# Mutating a minibinder against a CMP/dCMP-type deaminase domain-containing protein

The target was a CMP/dCMP-type deaminase domain-containing protein.

Target sequence: MRKSWDEYFLEILHAAQKRATCDRGKAAAVIVKENHILATGYVGSPSGIIHCDEIGHEFIESYEKSHDMNEIVLKQHCIRTVHAEQNAICQAARFGIPIDKATIYCTMFPCYTCAKMLINVGIVEVIAEFDYQSSQLSKQIFNKIGVSYRIISPRKMNYS

Starting binder sequence: GRRTMSERADLAEENPEFREFAERFYGDEFFERARRGDELAQYSAYALADVFLDDDEQRRLFRR

Here is the predicted structure of the unmutated complex.
Amino acid sequence: MRKSWDEYFLEILHAAQKRATCDRGKAAAVIVKENHILATGYVGSPSGIIHCDEIGHEFIESYEKSHDMNEIVLKQHCIRTVHAEQNAICQAARFGIPIDKATIYCTMFPCYTCAKMLINVGIVEVIAEFDYQSSQLSKQIFNKIGVSYRIISPRKMNYS
Amino acid sequence: GRRTMSERADLAEENPEFREFAERFYGDEFFERARRGDELAQYSAYALADVFLDDDEQRRLFRR
């Protein structure tokens, strides 16, 4: 039986995840258009910076309101790594690959920063394998702008 | 100078995992399409190189 396009693009997404350098979670992104892979990215430190799986994470703290419990919770965010979506965009920019009106497949639903970048580079469709716990703002801006999105697995991924 | 797309396609084709995936996914003529200047094949070759080629292969692919 012929695989669906989701199955084909998830295969490359999973291959790219093997390259990820963050030991708290392996994430990748694949930008596609006209049934061709245009760019790939995976979580990693910027070029020339020692990767997290060699020396550990560097965190900042933020306050986030708990939607279910109406309380403020403290969350930690790693600042040493470039997100998979950001790396895919940077690959396209480095090699002069047009990604306007493309689709992105990603391991986890984009965070708000990545969502804004995806809008600005002209991505029109976001397909996430898993939901991201703090994705509400990303969904709101995608809905407002008209970027379509879907999640293949409705379960949310925990970070470690 | 930078490597030509034909030279990059040749280097990528040497990697057996890259070759197997690209031919299975895009068909037997993928690398010839890239050599002929088919833009989508060329873009895919770049993206797949980042996934399948090891660091030494990638350095060779992108060296001037």

All structures and changes in binding were computed from modelled complexes, and none was measured.

## A47T

The first mutant placed threonine at Ala47, in helix 4 of the binder. The alanine lay against target Ile37 and Ala39, and its backbone hydrogen-bonded to target Thr40. The mutation was predicted to impair binding, so the starting design remained the incumbent. The mutant could not be placed reliably on the target, perhaps because a branched side chain did not fit so close to the target's strand.

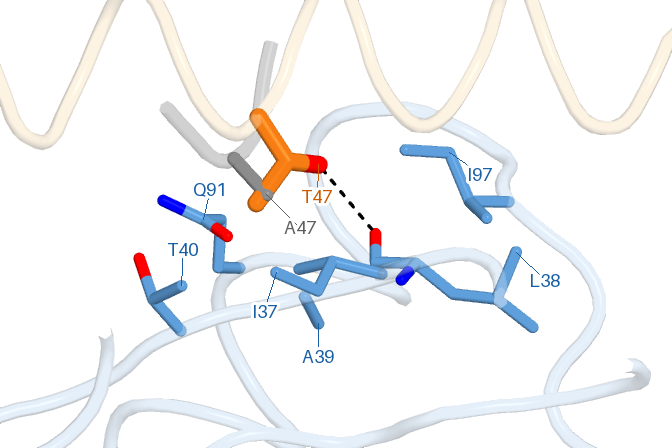
A47T beside target Ile37, Ala39 and Thr40, with the old side chain in gray, the new one in orange and target residues in blue. The close-ups each come from a single predicted structure, whose polar contacts are dashed; the text counts only contacts that most of the models share.

## R24E/D50H

Binder Arg24, in helix 2, formed a salt bridge with target Glu11 near the like-charged Lys3, while binder Asp50, in helix 4, hydrogen-bonded to target Thr40 and Gln91. Changing them to glutamate and histidine left predicted binding about the same, and the incumbent stayed. His50 kept both hydrogen bonds and added packing against target Tyr42 and Gln91, whereas Glu24 only grazed the target. The lost salt bridge may have offset the added packing.

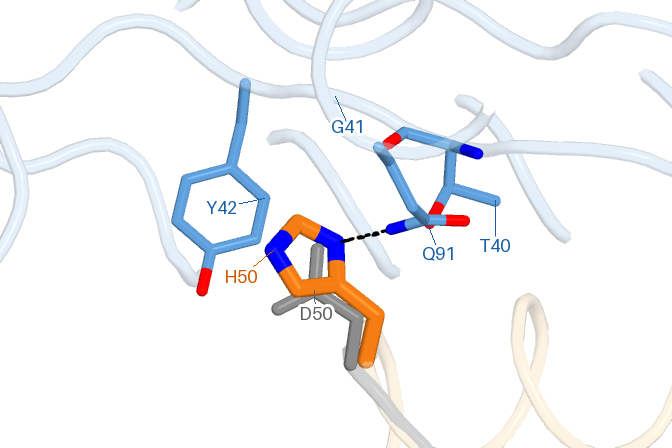
D50H with target Thr40, Tyr42 and Gln91.

## F25M/D50H

D50H was next paired with methionine at binder Phe25, a helix 2 residue that rested on target Trp5, Tyr8 and Phe9. The calculation favored this mutant, which became the incumbent. Met25 retained those aromatic partners and also reached target Ile37, while His50 lay against target Gln91 without the aspartate's hydrogen bonds. A flexible side chain may have followed the hydrophobic surface better than a rigid ring, although neither mutation was tested alone.

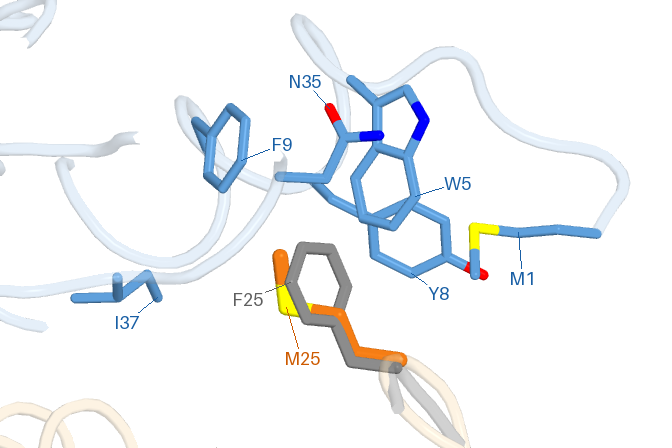
F25M among target Trp5, Tyr8, Phe9 and Ile37.

## M25V/Y43V

Valine replaced both the new Met25 and binder Tyr43, which covered target Leu38, Ile97 and Pro98 from helix 4. No clear change in binding was predicted, and the pair was not kept. Val25 lost target Phe9 and Ile37, and Val43 lost target Pro98. New backbone hydrogen bonds from binder positions 24 and 25 to target Arg2 possibly compensated for the reduced packing.

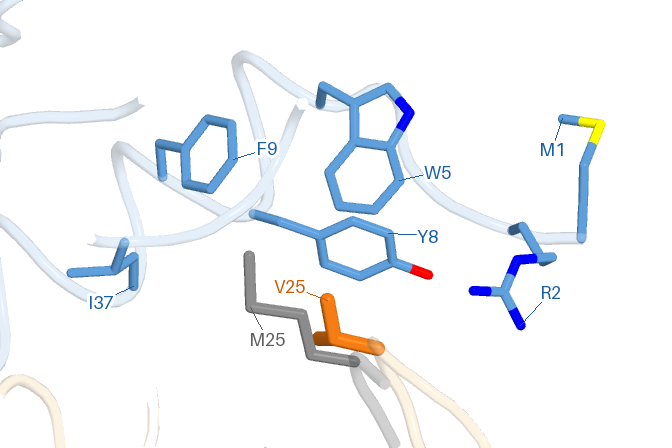
M25V with target Arg2, Trp5, Tyr8, Phe9 and Ile37.

## A47R/D55E

Binder Ala47, tucked against target Ile37 and Ala39, became arginine, and Asp55 in helix 5, the salt-bridge partner of target Arg19, became glutamate. This mutant was expected to be a far weaker binder and was discarded. No dependable bound arrangement emerged. Crowding by the long, charged arginine would agree with the threonine result, but a contribution from D55E could not be excluded.

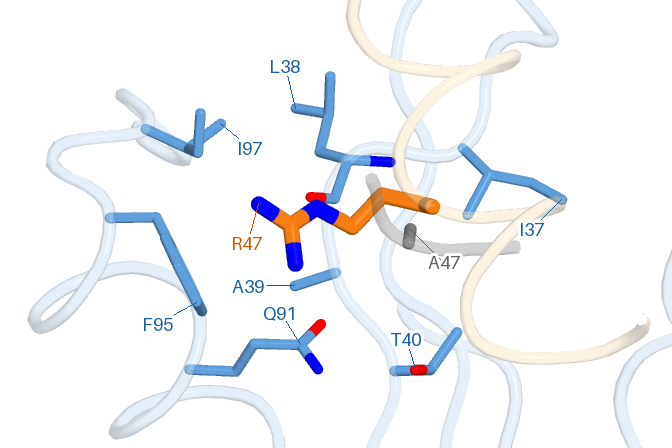
A47R with target Ile37, Ala39, Thr40, Gln91 and Phe95.

## R33M/A47G

Here Ala47 lost the methyl group that met target Ile37 and Ala39, and methionine replaced binder Arg33, which hydrogen-bonded from helix 3 to target His36. The pair was disfavored by the calculation and dropped. Gly47 kept only the backbone bond to target Thr40, and Met33 made no lasting contact. Either loss could have been responsible, as could glycine's tendency to destabilize helices.

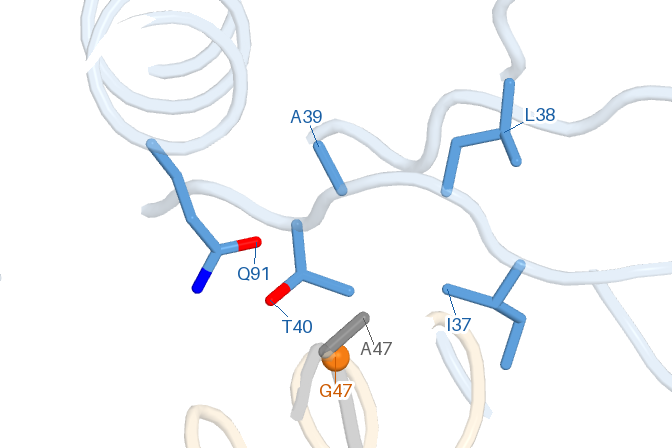
A47G opposite target Ile37, Ala39 and Thr40.

## F62M

Binder Phe62, in helix 5, had touched target Phe95 in the starting design but had no stable partner in the incumbent. With methionine there, the mutant was predicted to bind about as tightly, and the incumbent was retained. Met62 reached target Phe95 while binder Tyr46 lost its contact with that ring, so one interaction may simply have replaced another.

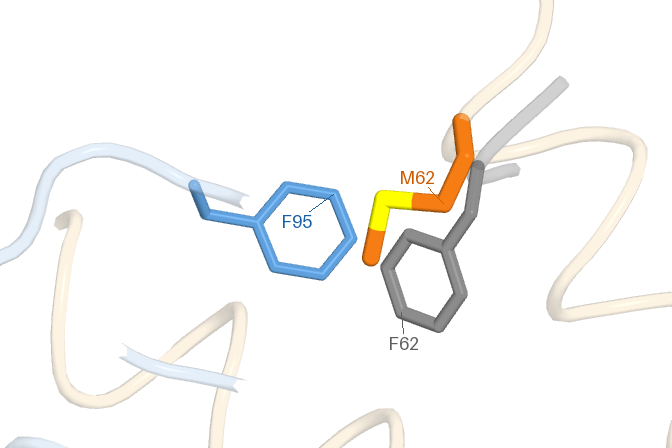
F62M next to target Phe95.

## V51L/L53D

Binder Val51, in helix 4, sat against target Ala15, Ala16 and Thr40, and both it and the binder's loop residue Leu53 hydrogen-bonded through their backbones to target Arg19. With leucine and aspartate in their respective places, the mutant was predicted to bind more weakly and was set aside. The Arg19 bonds survived, and Leu51 exchanged target Thr40 for Ile12. However, binder Ala47 lost target Ala39 and Thr40, and His50 lost target Gln91. The larger leucine may have displaced the helix, though its effect was not separated from that of L53D.

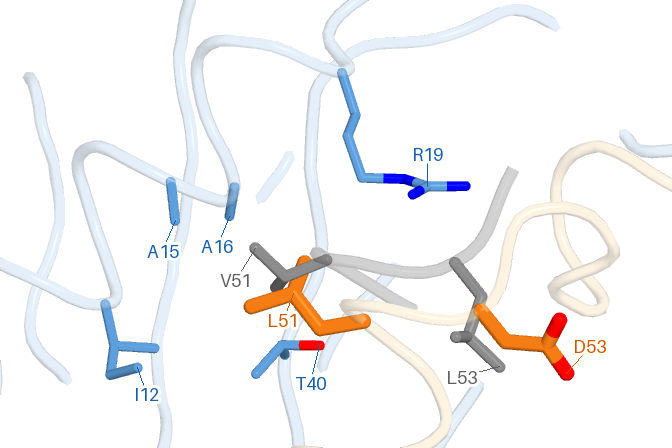
V51L/L53D with target Ile12, Ala15, Ala16, Arg19 and Thr40.

## F21I/F62M

F62M returned alongside isoleucine at binder Phe21, which contacted target Tyr8, Glu11 and Ile12 from helix 2. The combination was predicted to improve binding and became the incumbent. Ile21 kept target Glu11 and Ile12, and Met62 met target Phe95. Elsewhere, binder Met25 traded target Trp5 for Ile12, and His50 gained target Tyr42. Since F62M alone had been neutral, the gain probably depended on F21I, whose smaller side chain may have let its neighbors settle differently.

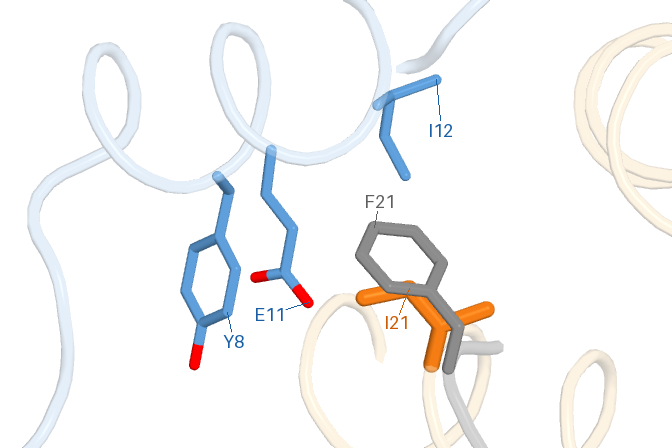
F21I beside target Tyr8, Glu11 and Ile12.

## S44W/H50T

In binder helix 4, tryptophan replaced Ser44, which hydrogen-bonded to the backbone of target Ile37, and threonine replaced His50, which lay against target Thr40, Tyr42 and Gln91. The calculation strongly disfavored the mutant, and it was rejected. Its position on the target was too uncertain to assign contacts. Tryptophan plausibly could not fit where serine approached the strand so closely, and threonine may have lacked the histidine's reach.

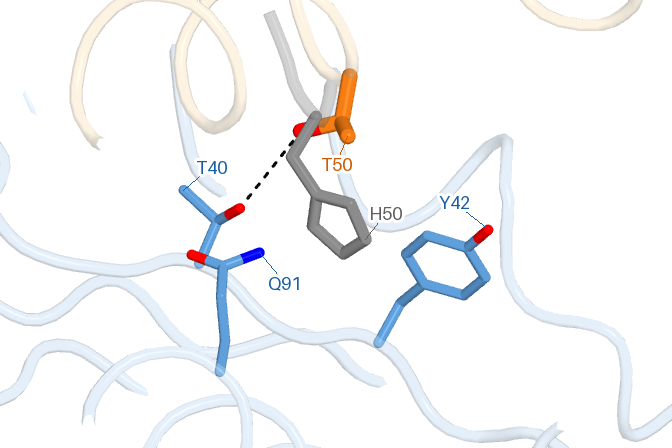
H50T with target Thr40, Tyr42 and Gln91.

## L40V/Q58G

Binder Leu40, in helix 4, leaned on target Glu34 and His36, whereas Gln58, in helix 5, only brushed target Arg19. Shortening them to valine and glycine was predicted to impair binding severely, and neither was kept. Val40 held only His36, binder Ala47 exchanged packing on target Ile37 for Thr40, and His50 lost target Gln91. Reduced reach and a glycine-loosened helix may both have contributed.

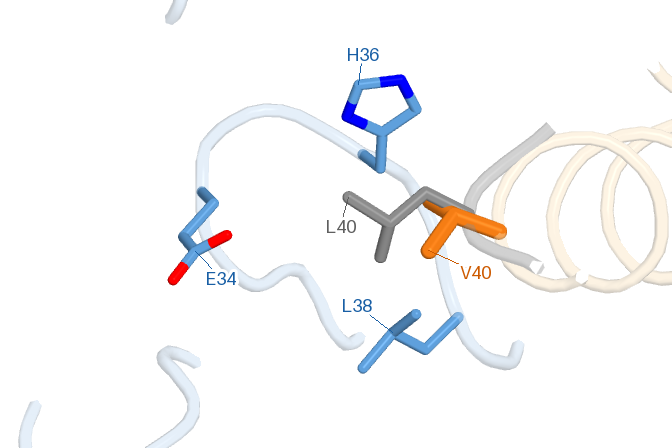
L40V near target Glu34, His36 and Leu38.

## Y46L

Binder Tyr46, in helix 4, no longer touched the target consistently when it was changed to leucine. The resulting mutant was expected to be a stronger binder and took over as the incumbent. Leu46 packed against target Phe95, suggesting that a compact aliphatic side chain suited this hydrophobic spot better than a long ring with a polar tip.

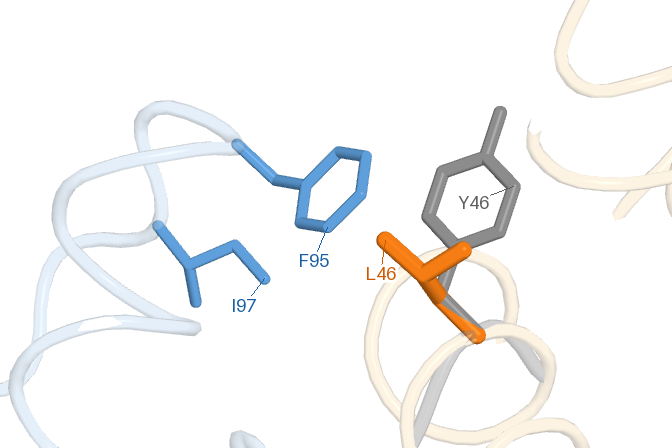
Y46L with target Phe95 and Ile97.

## E14R/D54P

Arginine replaced binder Glu14 in helix 1, and proline replaced Asp54 in the loop after helix 4. Neither original residue engaged the target steadily. The calculation was essentially indifferent, so the incumbent stood. The new residues also lacked stable contacts, which probably explained the tolerance, although a backbone hydrogen bond from binder His50 switched from target Arg19 to Tyr42.

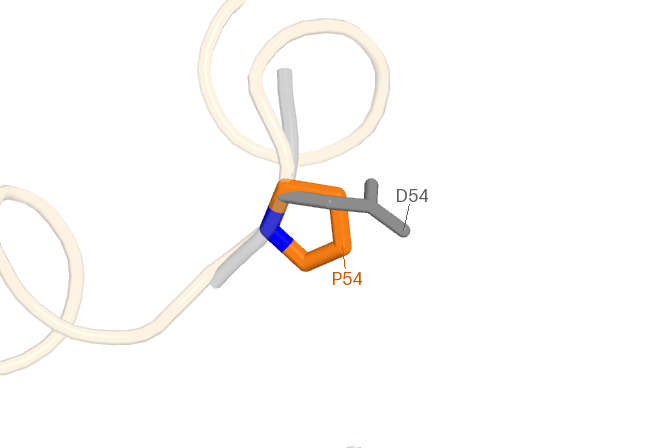
D54P, with no target residue near enough to be drawn.

## F18V

Binder Phe18, a helix 2 residue without a persistent target contact, became valine. This mutant was predicted to bind more tightly and was adopted as the incumbent. Val18 had no steady partner either, but binder Arg8, Ile21 and Ser44 gained packing against target Phe95, Glu11 and Ile37, respectively, while His50 lost its backbone bond to target Arg19. The effect was presumably indirect, perhaps through a rearrangement of the binder's helices.

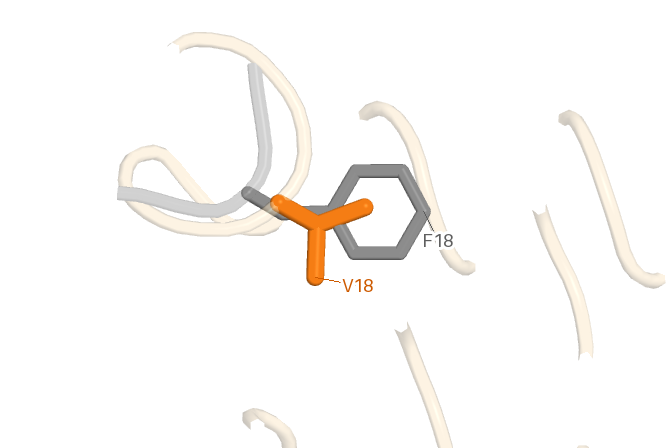
F18V, with no target residue within drawing distance.

## F52I

Isoleucine was substituted for binder Phe52, which rested on target Ile12 and Ala15 at the end of helix 4. Predicted binding hardly moved, and the phenylalanine was retained. Ile52 merely skimmed target Arg19, binder Ile21 lost target Glu11 and Ile12, and binder Gln58 gained a hydrogen bond to target Tyr42. These contacts did not readily explain why so much lost packing was tolerated.

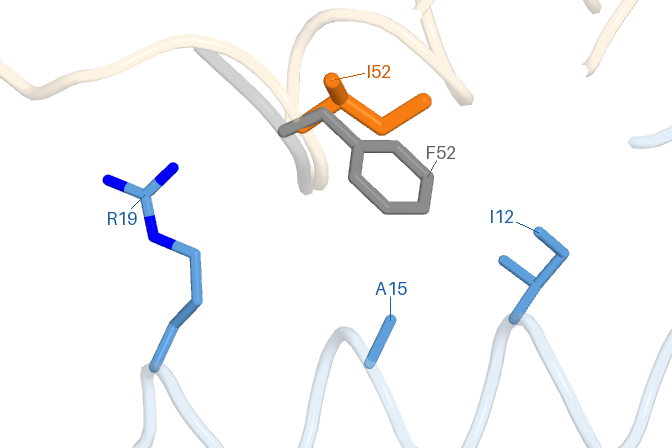
F52I with target Ile12, Ala15 and Arg19.

## L53W

The binder's loop residue Leu53, whose backbone hydrogen-bonded to target Arg19, became tryptophan. The mutant was expected to be a weaker binder and was not carried forward. That bond persisted, but binder Ile21 lost target Glu11, and His50 lost a backbone bond to target Tyr42. The bulky ring added no contact and may have disturbed how the binder was seated.

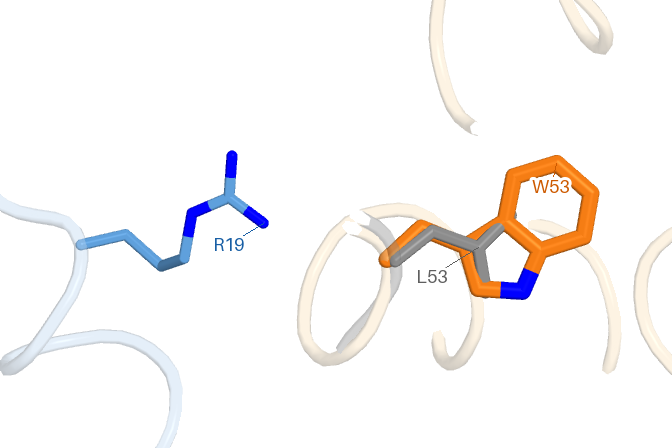
L53W beside target Arg19.

## The final design: F18V/F21I/F25M/Y46L/D50H/F62M

The best design carried these six mutations. Its interface was modelled with confidence, and it was predicted to bind far more tightly than the starting design.

Final binder sequence: GRRTMSERADLAEENPEVREIAERMYGDEFFERARRGDELAQYSALALAHVFLDDDEQRRLMRR

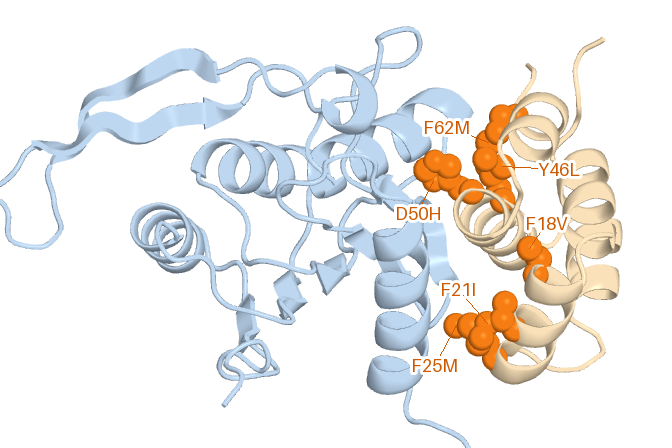
The final complex, with the target in pale blue, the binder in pale orange and side chains that differ from the start as orange spheres.

The predictions favored a binder whose helix 4 lay close along the target strand from His36 to Tyr42. Small side chains suited the closest approach, with serine at binder position 44 bonding to the strand's backbone and alanine at 47 packing against it. Around them, binder Leu40 and Arg33 held target His36, His50 offered packing and hydrogen bonds to target Thr40, Tyr42 and Gln91, and Val51 fitted against target Ala15 and Ala16. Target Arg19 was met by binder Asp55 and the backbone at positions 51 and 53.

On the flanks, the favored designs carried nonaromatic hydrophobic residues: Ile21 and Met25 against the target helix spanning Trp5 to Ile12, and Leu46 and Met62 against target Phe95. Valine was also preferred to phenylalanine at binder position 18, outside the direct contacts. Removing a ring was not always an advantage, since mutants doing so at 43 and 52 were neutral.

The calculation argued against threonine at 47 and tryptophan at 53. With less certainty about the cause, because the mutations came in pairs, it also disfavored mutants with added bulk at 44, 47 or 51, a shorter side chain at 40, or glycine at the helical positions 47 and 58.